Our target is a bacterial polymerase nucleotidyl transferase domain-containing protein. The site we are looking at is one face of a helix, together with a neighbouring strand and loops, and the binder is an antibody Fv.

Target sequence: MDRPDPITILRQSEHALRERGVLHAALFGSVARGDNHPGSDIDIMVEIDPDARITVFDYVELKEYISNLFEGPVDVVNRDGLKSYVAPAATADAVYAF

Starting antibody: VH: QVQLQESGPGLVKPSETLSLTCTVSGFSIDKQMLHWVRQAPGKGLEWLGVILEGVGTEYNTPFTSRLTISVDTSKNQFSLKLSSVTAADTAVYYCARAHIRSFDHWGQGTLVTVSS VL: EIVLTQSPDFQSVTPKEKVTITCRASQSVSTFLHWYQQKPDQSPKLLIKHASTLQSGIPSRFSGSGSGTDFTLTINSLEAEDAATYYCQQSFRSSYTFGQGTKLEIK

In silico complex, binder last:
Amino acid sequence: MDRPDPITILRQSEHALRERGVLHAALFGSVARGDNHPGSDIDIMVEIDPDARITVFDYVELKEYISNLFEGPVDVVNRDGLKSYVAPAATADAVYAF
Amino acid sequence: QVQLQESGPGLVKPSETLSLTCTVSGFSIDKQMLHWVRQAPGKGLEWLGVILEGVGTEYNTPFTSRLTISVDTSKNQFSLKLSSVTAADTAVYYCARAHIRSFDHWGQGTLVTVSS
Amino acid sequence: EIVLTQSPDFQSVTPKEKVTITCRASQSVSTFLHWYQQKPDQSPKLLIKHASTLQSGIPSRFSGSGSGTDFTLTINSLEAEDAATYYCQQSFRSSYTFGQGTKLEIK
Repeated sequence: MDRPDPITILRQSEHALRERGVLHAALFGSVARGDNHPGSDIDIMVEIDPDARITVFDYVELKEYISNLFEGPVDVVNRDGLKSYVAPAATADAVYAF
Repeated sequence: QVQLQESGPGLVKPSETLSLTCTVSGFSIDKQMLHWVRQAPGKGLEWLGVILEGVGTEYNTPFTSRLTISVDTSKNQFSLKLSSVTAADTAVYYCARAHIRSFDHWGQGTLVTVSS
Repeated sequence: EIVLTQSPDFQSVTPKEKVTITCRASQSVSTFLHWYQQKPDQSPKLLIKHASTLQSGIPSRFSGSGSGTDFTLTINSLEAEDAATYYCQQSFRSSYTFGQGTKLEIK
């Protein structure tokens, strides 16, 4: 049996991610579209709960946690930090875990 | 190709504000931890602070009252302002990117001299 | 603040020797310790991340070990181009710090 796909891994991690200040998490990019290749990054978008008051260092720990959920390169982006010209494409492709 | 390049005045008068800009290419500035590090002549490296767009900033404790780091995503730049400088602030200033915790890419550095 | 103390401050070395540089942290930093090489008039270059992981593009003669408070950078067969200053850096919590540096020169 192959490893769970990335969206399943994210869904299984909901509680731990919420405890780290994540309000919503999604898969996007080529893996979300299904047109990835064996070198592709797994693109994860997170929306941070502003009431969680996480610091940049808390965010570092969050990125490490997410990166360790997967085998291979992972790109974790904060939804609120996306440039205006990137956000529409990322939103359109997104497959939300929660 | 990831590149970072510092720019700004090489000479600043005491009590004024040191202002530097780092122009980046080869990555999205809004996705990365962006740091400033300095090195006084003949001395070691000193971490100044970090910014992540959409999350916030953190500054090394001695600098919290004088240091501001900001991002201009439209120009792919981030900046450092250090107020009330003295000769002790004379240093080479580096901008750097961290993937997570280590500085994997550095600018070339720019010398700023604080002198009357 | 977590203070990193490197040893030695300076070492004059012969090519092909094995060189060991240590970094001691004032409190545990787990494995969040990294090593950099800086040649004169150049920017630092990442050598080892997370105590023991060799950065891409760095020669295999470099290795790192340790966890907690005691860390070591090893150069197994020194080459002339390895003459430089070496820094450890911790990223454990809310404030990053560097060791004072270790300068290696060629005899």

Antibody residues carry H: for heavy or L: for light, and target residues have no prefix. Numbering is sequential along each chain. Every structure and binding effect here is computed, and none is measured in a laboratory. We compare each candidate with the reference, the best design so far.

## Candidate 1

We begin with H:D30T + L:S94Y. H:D30 grazes the loop G81, L82 and K83, while L:S94 rests against F57. The mutations are predicted to spare affinity, so the reference stays. The threonine brushes only G81, the tyrosine hardly meets F57, and H:K31 loses contact with V77. The larger ring apparently adds no useful packing.

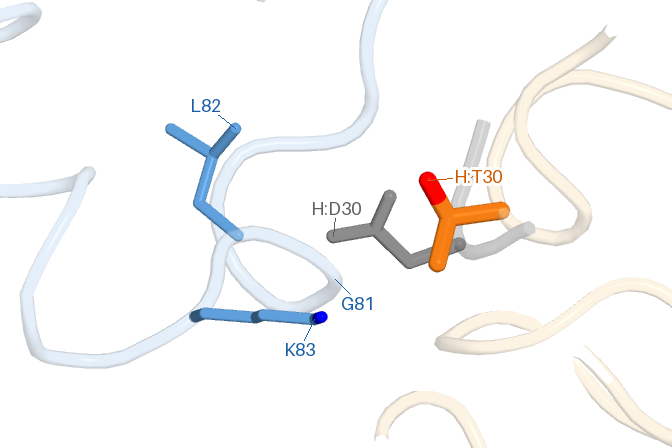
H:D30T beside G81, L82 and K83, with the old side chain gray, the new one orange and target residues blue. Each close-up shows one of several predicted models, with close polar atoms joined by dashes; the discussion ignores those that don't recur across predictions.

## Candidate 2

Next comes H:G56T + H:R101P. H:G56 skims V56, while H:R101 lies against V60 and forms a salt bridge with E64. This variant probably binds worse, by the prediction, and we leave it. Its placement is too uncertain to read contacts. Proline cannot make that salt bridge and constrains the backbone, though replacing the glycine may also matter.

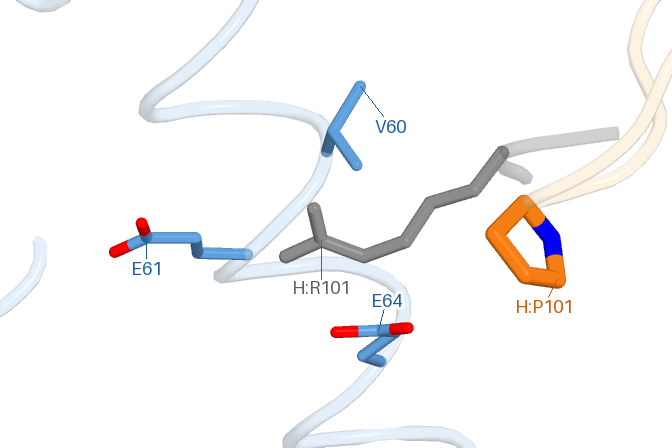
H:R101P laid onto the reference pose, near V60, E61 and E64.

## Candidate 3

L:S94Y + L:S95N changes two CDR-L3 serines that touch F57, the second only lightly. The model reports impaired binding, with no reliable pose, so both serines stay. Since the tyrosine is tolerated in candidate 1, suspicion falls on the asparagine or the combination.

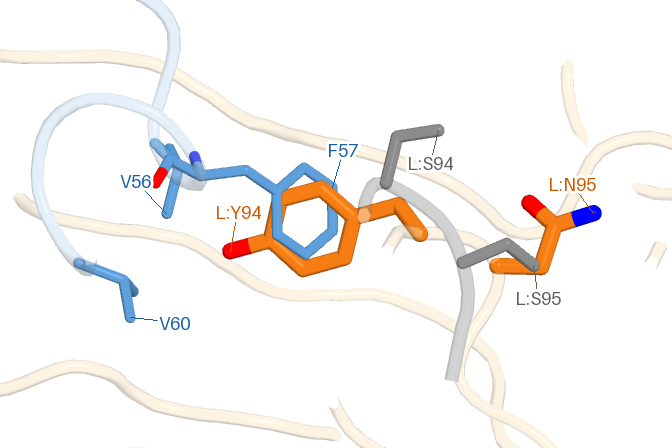
L:S94Y + L:S95N laid onto the reference pose, near V56, F57 and V60.

## Candidate 4

Now consider H:M33L + H:I100L. H:M33 in CDR-H1 contacts V56 and V60, and H:I100 in CDR-H3 contacts E64. Carrying both leucines, the antibody improves in predicted binding and becomes the reference.

H:L33 keeps only V60, but H:L100 spans V60, K63 and E64. Leucine branches farther from the backbone than isoleucine, which may fit this helix better, although we cannot separate the two mutations. The gain comes despite a lost salt bridge between H:K31 and D75.

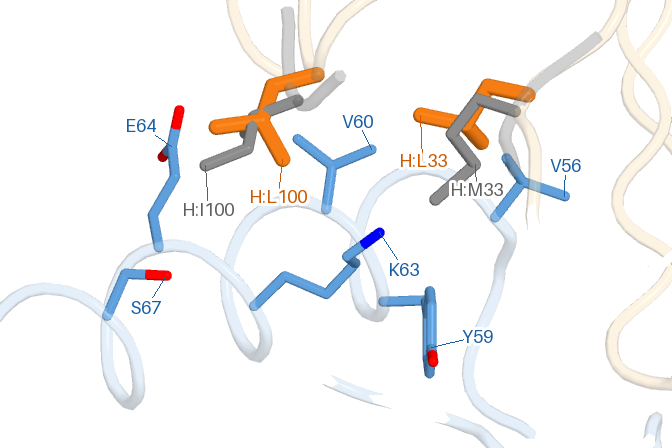
H:M33L + H:I100L with V56, Y59, V60, K63 and E64.

## Candidate 5

H:R101Q + L:F32L replaces the arginine that meets V60 and E64, and a CDR-L1 phenylalanine that grazes E64. In the model, this seems to disfavor complex formation strongly, so we move on. No dependable pose emerges. Glutamine is polar but uncharged, so losing the salt bridge is a plausible cause here, as with proline. Neither candidate changes the arginine alone, however.

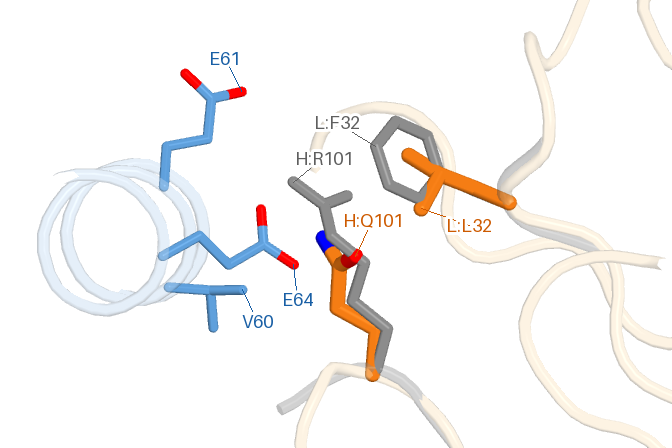
H:R101Q + L:F32L laid onto the reference pose, near V60, E61 and E64.

## Candidate 6

With H:K31N + H:G54E we turn to the strand. H:K31 leans on V77, and H:G54 in CDR-H2 just reaches N78 and D80. The mutations boost predicted affinity, and both go forward.

H:N31 keeps V77, adds N78 and hydrogen-bonds to its backbone, while H:E54 settles against D80 and G81. With the lysine's salt bridge already gone, a short amide may suit the strand better, but either mutation could contribute.

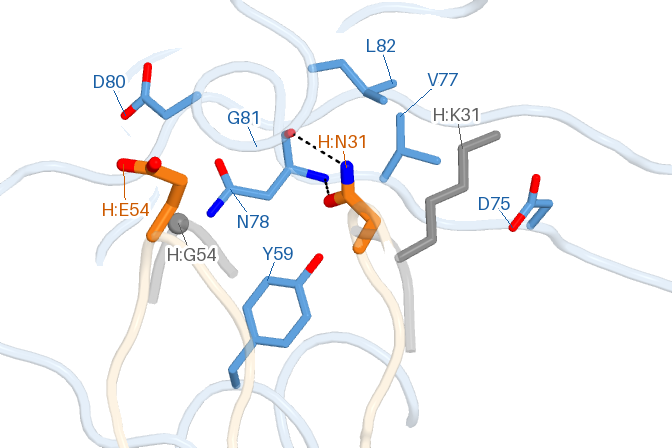
H:K31N + H:G54E with D75, V77, N78, D80 and G81.

## Candidate 7

In H:T57A + L:Y96F, the original threonine brushes V56 and the tyrosine sits against F57. This variant is expected to bind far worse, and the reference holds. L:F96 still meets F57, but H:A57 has no lasting contact, and the framework residue H:W47 loses F57. Removing either hydroxyl might disturb the arrangement around that ring.

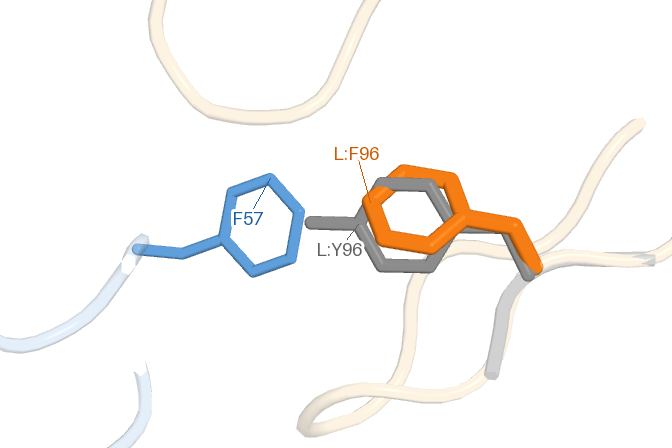
L:Y96F beside F57, with the reference antibody laid onto the new pose.

## Candidate 8

What about H:E58R + L:H50T? H:E58 lies along V56 and F57, and L:H50 in CDR-L2 skims E64. The model returns severely impaired binding, so neither is kept. Without a trustworthy pose, we can only suspect that a longer, oppositely charged side chain fits poorly beside F57, or that the histidine matters more than it appears to.

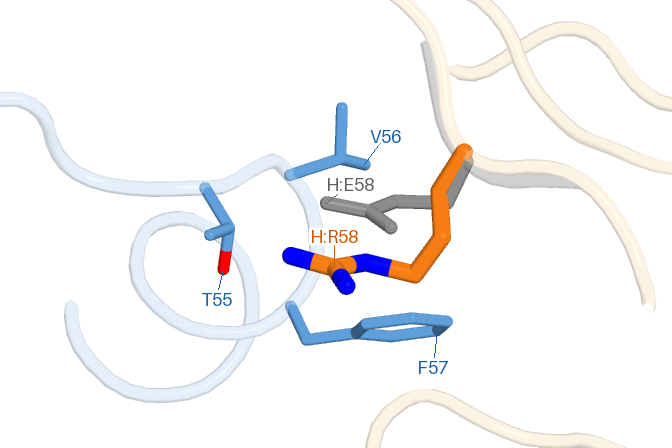
H:E58R laid onto the reference pose, near T55, V56 and F57.

## Candidate 9

H:E54G + H:H99D restores glycine where glutamate contacts D80 and G81, and changes a CDR-H3 histidine with no stable target contact. With this pair, the antibody is improved in modelled binding, giving us a new reference.

H:G54 only grazes N78 and D80, and H:D99 has no stable contact either, so contacts do not explain the gain. Removing a negative charge beside D80 could help, in which case candidate 6 may improve despite its glutamate.

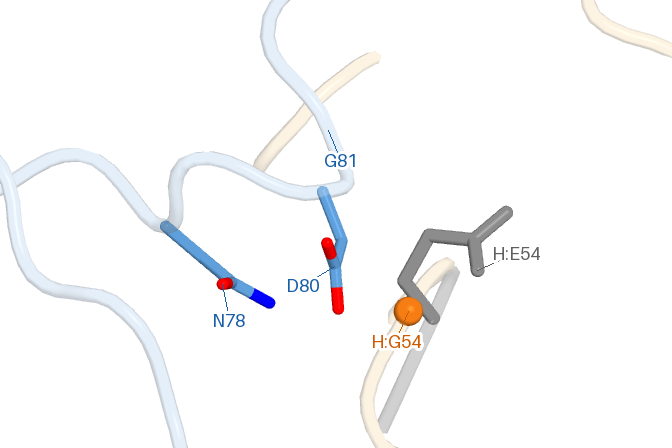
H:E54G beside N78, D80 and G81.

## Candidate 10

In H:D30S + H:L33F, the aspartate skims G81, L82 and K83, and the leucine contacts V60. The pair seems to leave computed complex formation unaffected, and is not kept. H:F33 reaches V56, Y59, V60 and K63, while H:S30 brushes G81 and K83. Notice that broader contact need not improve the prediction.

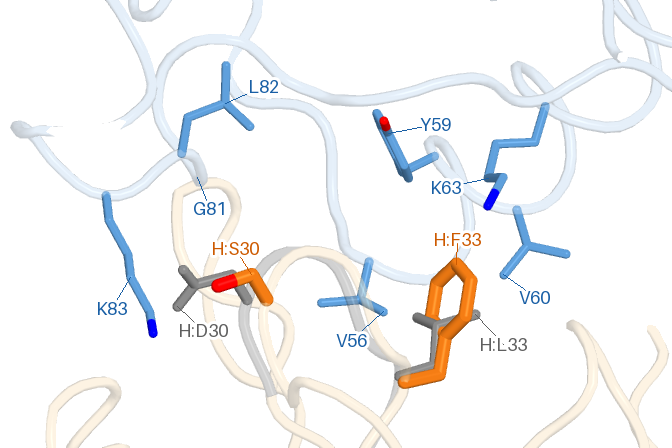
H:D30S + H:L33F with V56, Y59, V60, K63, G81 and K83.

## Candidate 11

H:D30S + L:S95G changes that same peripheral aspartate, along with the serine that grazes F57. The mutations spare predicted affinity, and the reference stands. H:S30 faintly touches G81, as L:G95 does F57, suggesting that neither original side chain contributes much.

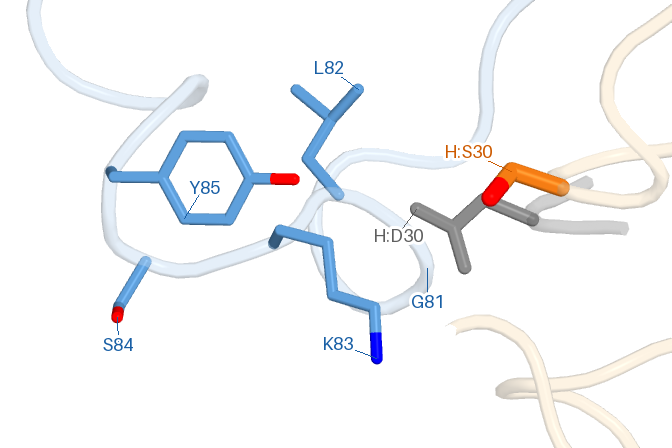
H:D30S beside G81, L82, K83, S84 and Y85.

## Candidate 12

Next is H:V55Q + L:Y96W. The valine rests on V56 and Y59, the tyrosine on F57. The variant probably binds worse, according to the model, and we set it aside.

H:Q55 keeps both contacts and hydrogen-bonds to N78 and the backbone of I54. L:W96 still meets F57, and H:D30 gains a salt bridge with K83. These contacts do not explain the loss. Burying a polar amide or accommodating a larger ring may carry a cost.

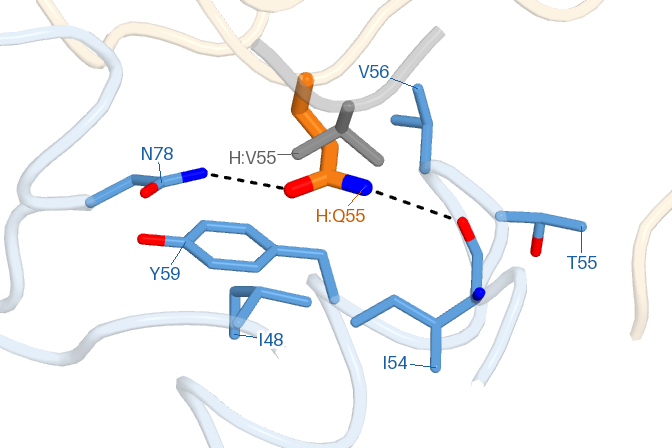
H:V55Q with I54, V56, Y59 and N78.

## Candidate 13

H:D30T + H:L52N changes the aspartate by the G81 loop and a CDR-H2 leucine lying on V56 and Y59. The model reports essentially unaltered binding, so we keep the reference. H:T30 grazes G81 and K83, and H:N52 retains only Y59. Neighbouring residues may cover V56 well enough.

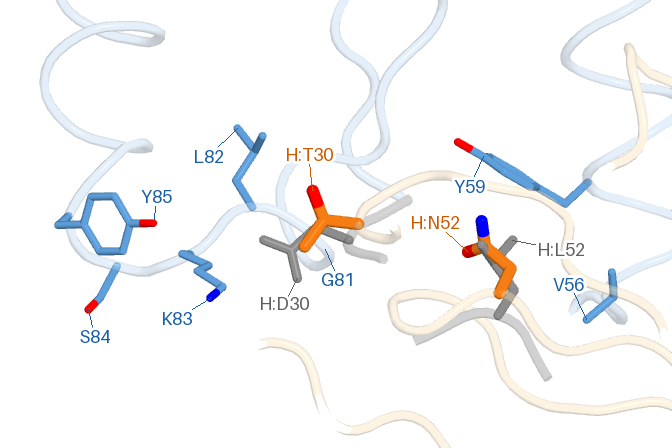
H:D30T + H:L52N with V56, Y59, G81, L82 and K83.

## Candidate 14

In H:G54A + L:R93K, the glycine skims N78 and D80, and the arginine forms a salt bridge with E61. Carrying these, the antibody is about unchanged in predicted binding, and neither goes forward. H:A54 rests against D80, while L:K93 merely brushes F57 and E61. Either that bridge matters little, or the changes offset each other.

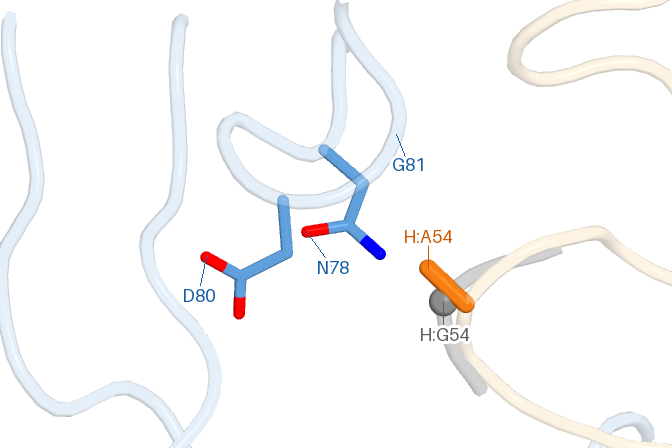
H:G54A beside N78, D80 and G81.

## Candidate 15

H:N31Y + H:V50I replaces the asparagine that meets V77 and N78, and a CDR-H2 valine against V56. Relative to the reference, the pair seems to disfavor modelled complex formation, and is dropped.

H:Y31 contacts V77 and L82 but lacks the backbone hydrogen bond. H:I50 keeps V56, while H:E58 loses T55 and V56. The missing bond or crowding from isoleucine could be responsible.

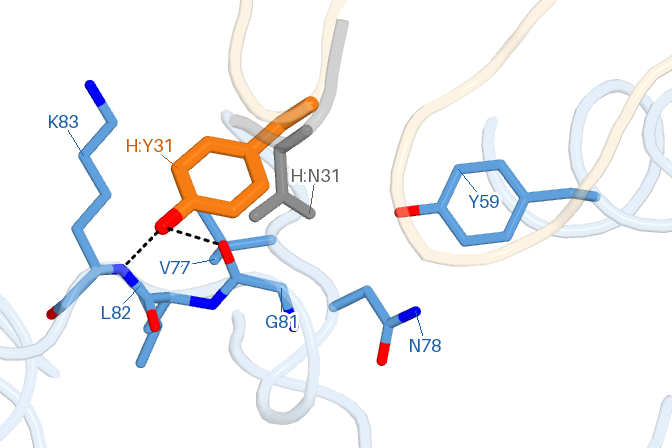
H:N31Y with Y59, V77, N78 and L82.

## What the predictions favor

Our best design is candidate 9, which differs from the start by H:K31N + H:M33L + H:H99D + H:I100L. Its predicted binding is far better than the start's, with moderate confidence in the interface.

Final antibody: VH: QVQLQESGPGLVKPSETLSLTCTVSGFSIDNQLLHWVRQAPGKGLEWLGVILEGVGTEYNTPFTSRLTISVDTSKNQFSLKLSSVTAADTAVYYCARADLRSFDHWGQGTLVTVSS VL: EIVLTQSPDFQSVTPKEKVTITCRASQSVSTFLHWYQQKPDQSPKLLIKHASTLQSGIPSRFSGSGSGTDFTLTINSLEAEDAATYYCQQSFRSSYTFGQGTKLEIK

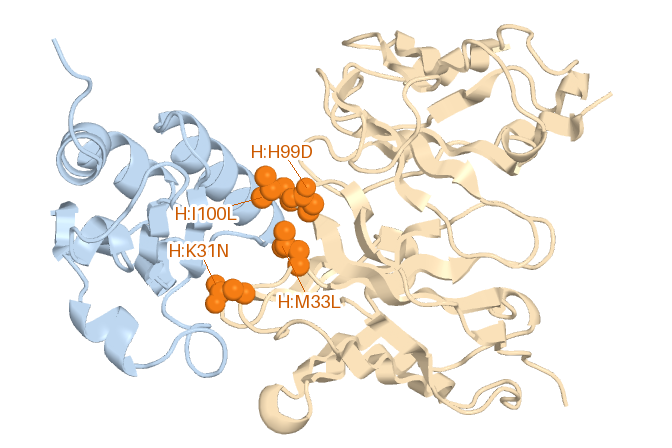
The final complex, with the target pale blue, the antibody pale orange and side chains that differ from the start as orange spheres.

So what does this target want? The predictions favor compact hydrophobic side chains over V56, Y59 and V60, supplied by H:L33, H:V50, H:L52, H:V55 and H:L100. Around F57 they favor the aromatics H:W47 and L:Y96, alongside H:E58 and L:S94. At the polar edges, they favor a positive H:R101 facing E64 and a short amide, H:N31, bonding to the backbone of N78.

There appears to be latitude at H:D30, H:L33, H:L52 and L:R93. The changes to avoid are removing the charge of H:R101, reversing that of H:E58, replacing L:Y96, and enlarging H:N31, H:V50, H:V55 or L:S95, though each warning rests on paired mutations. Overall, the predictions favor covering the helix's hydrophobic face snugly, with a salt bridge at E64 and a backbone hydrogen bond at N78.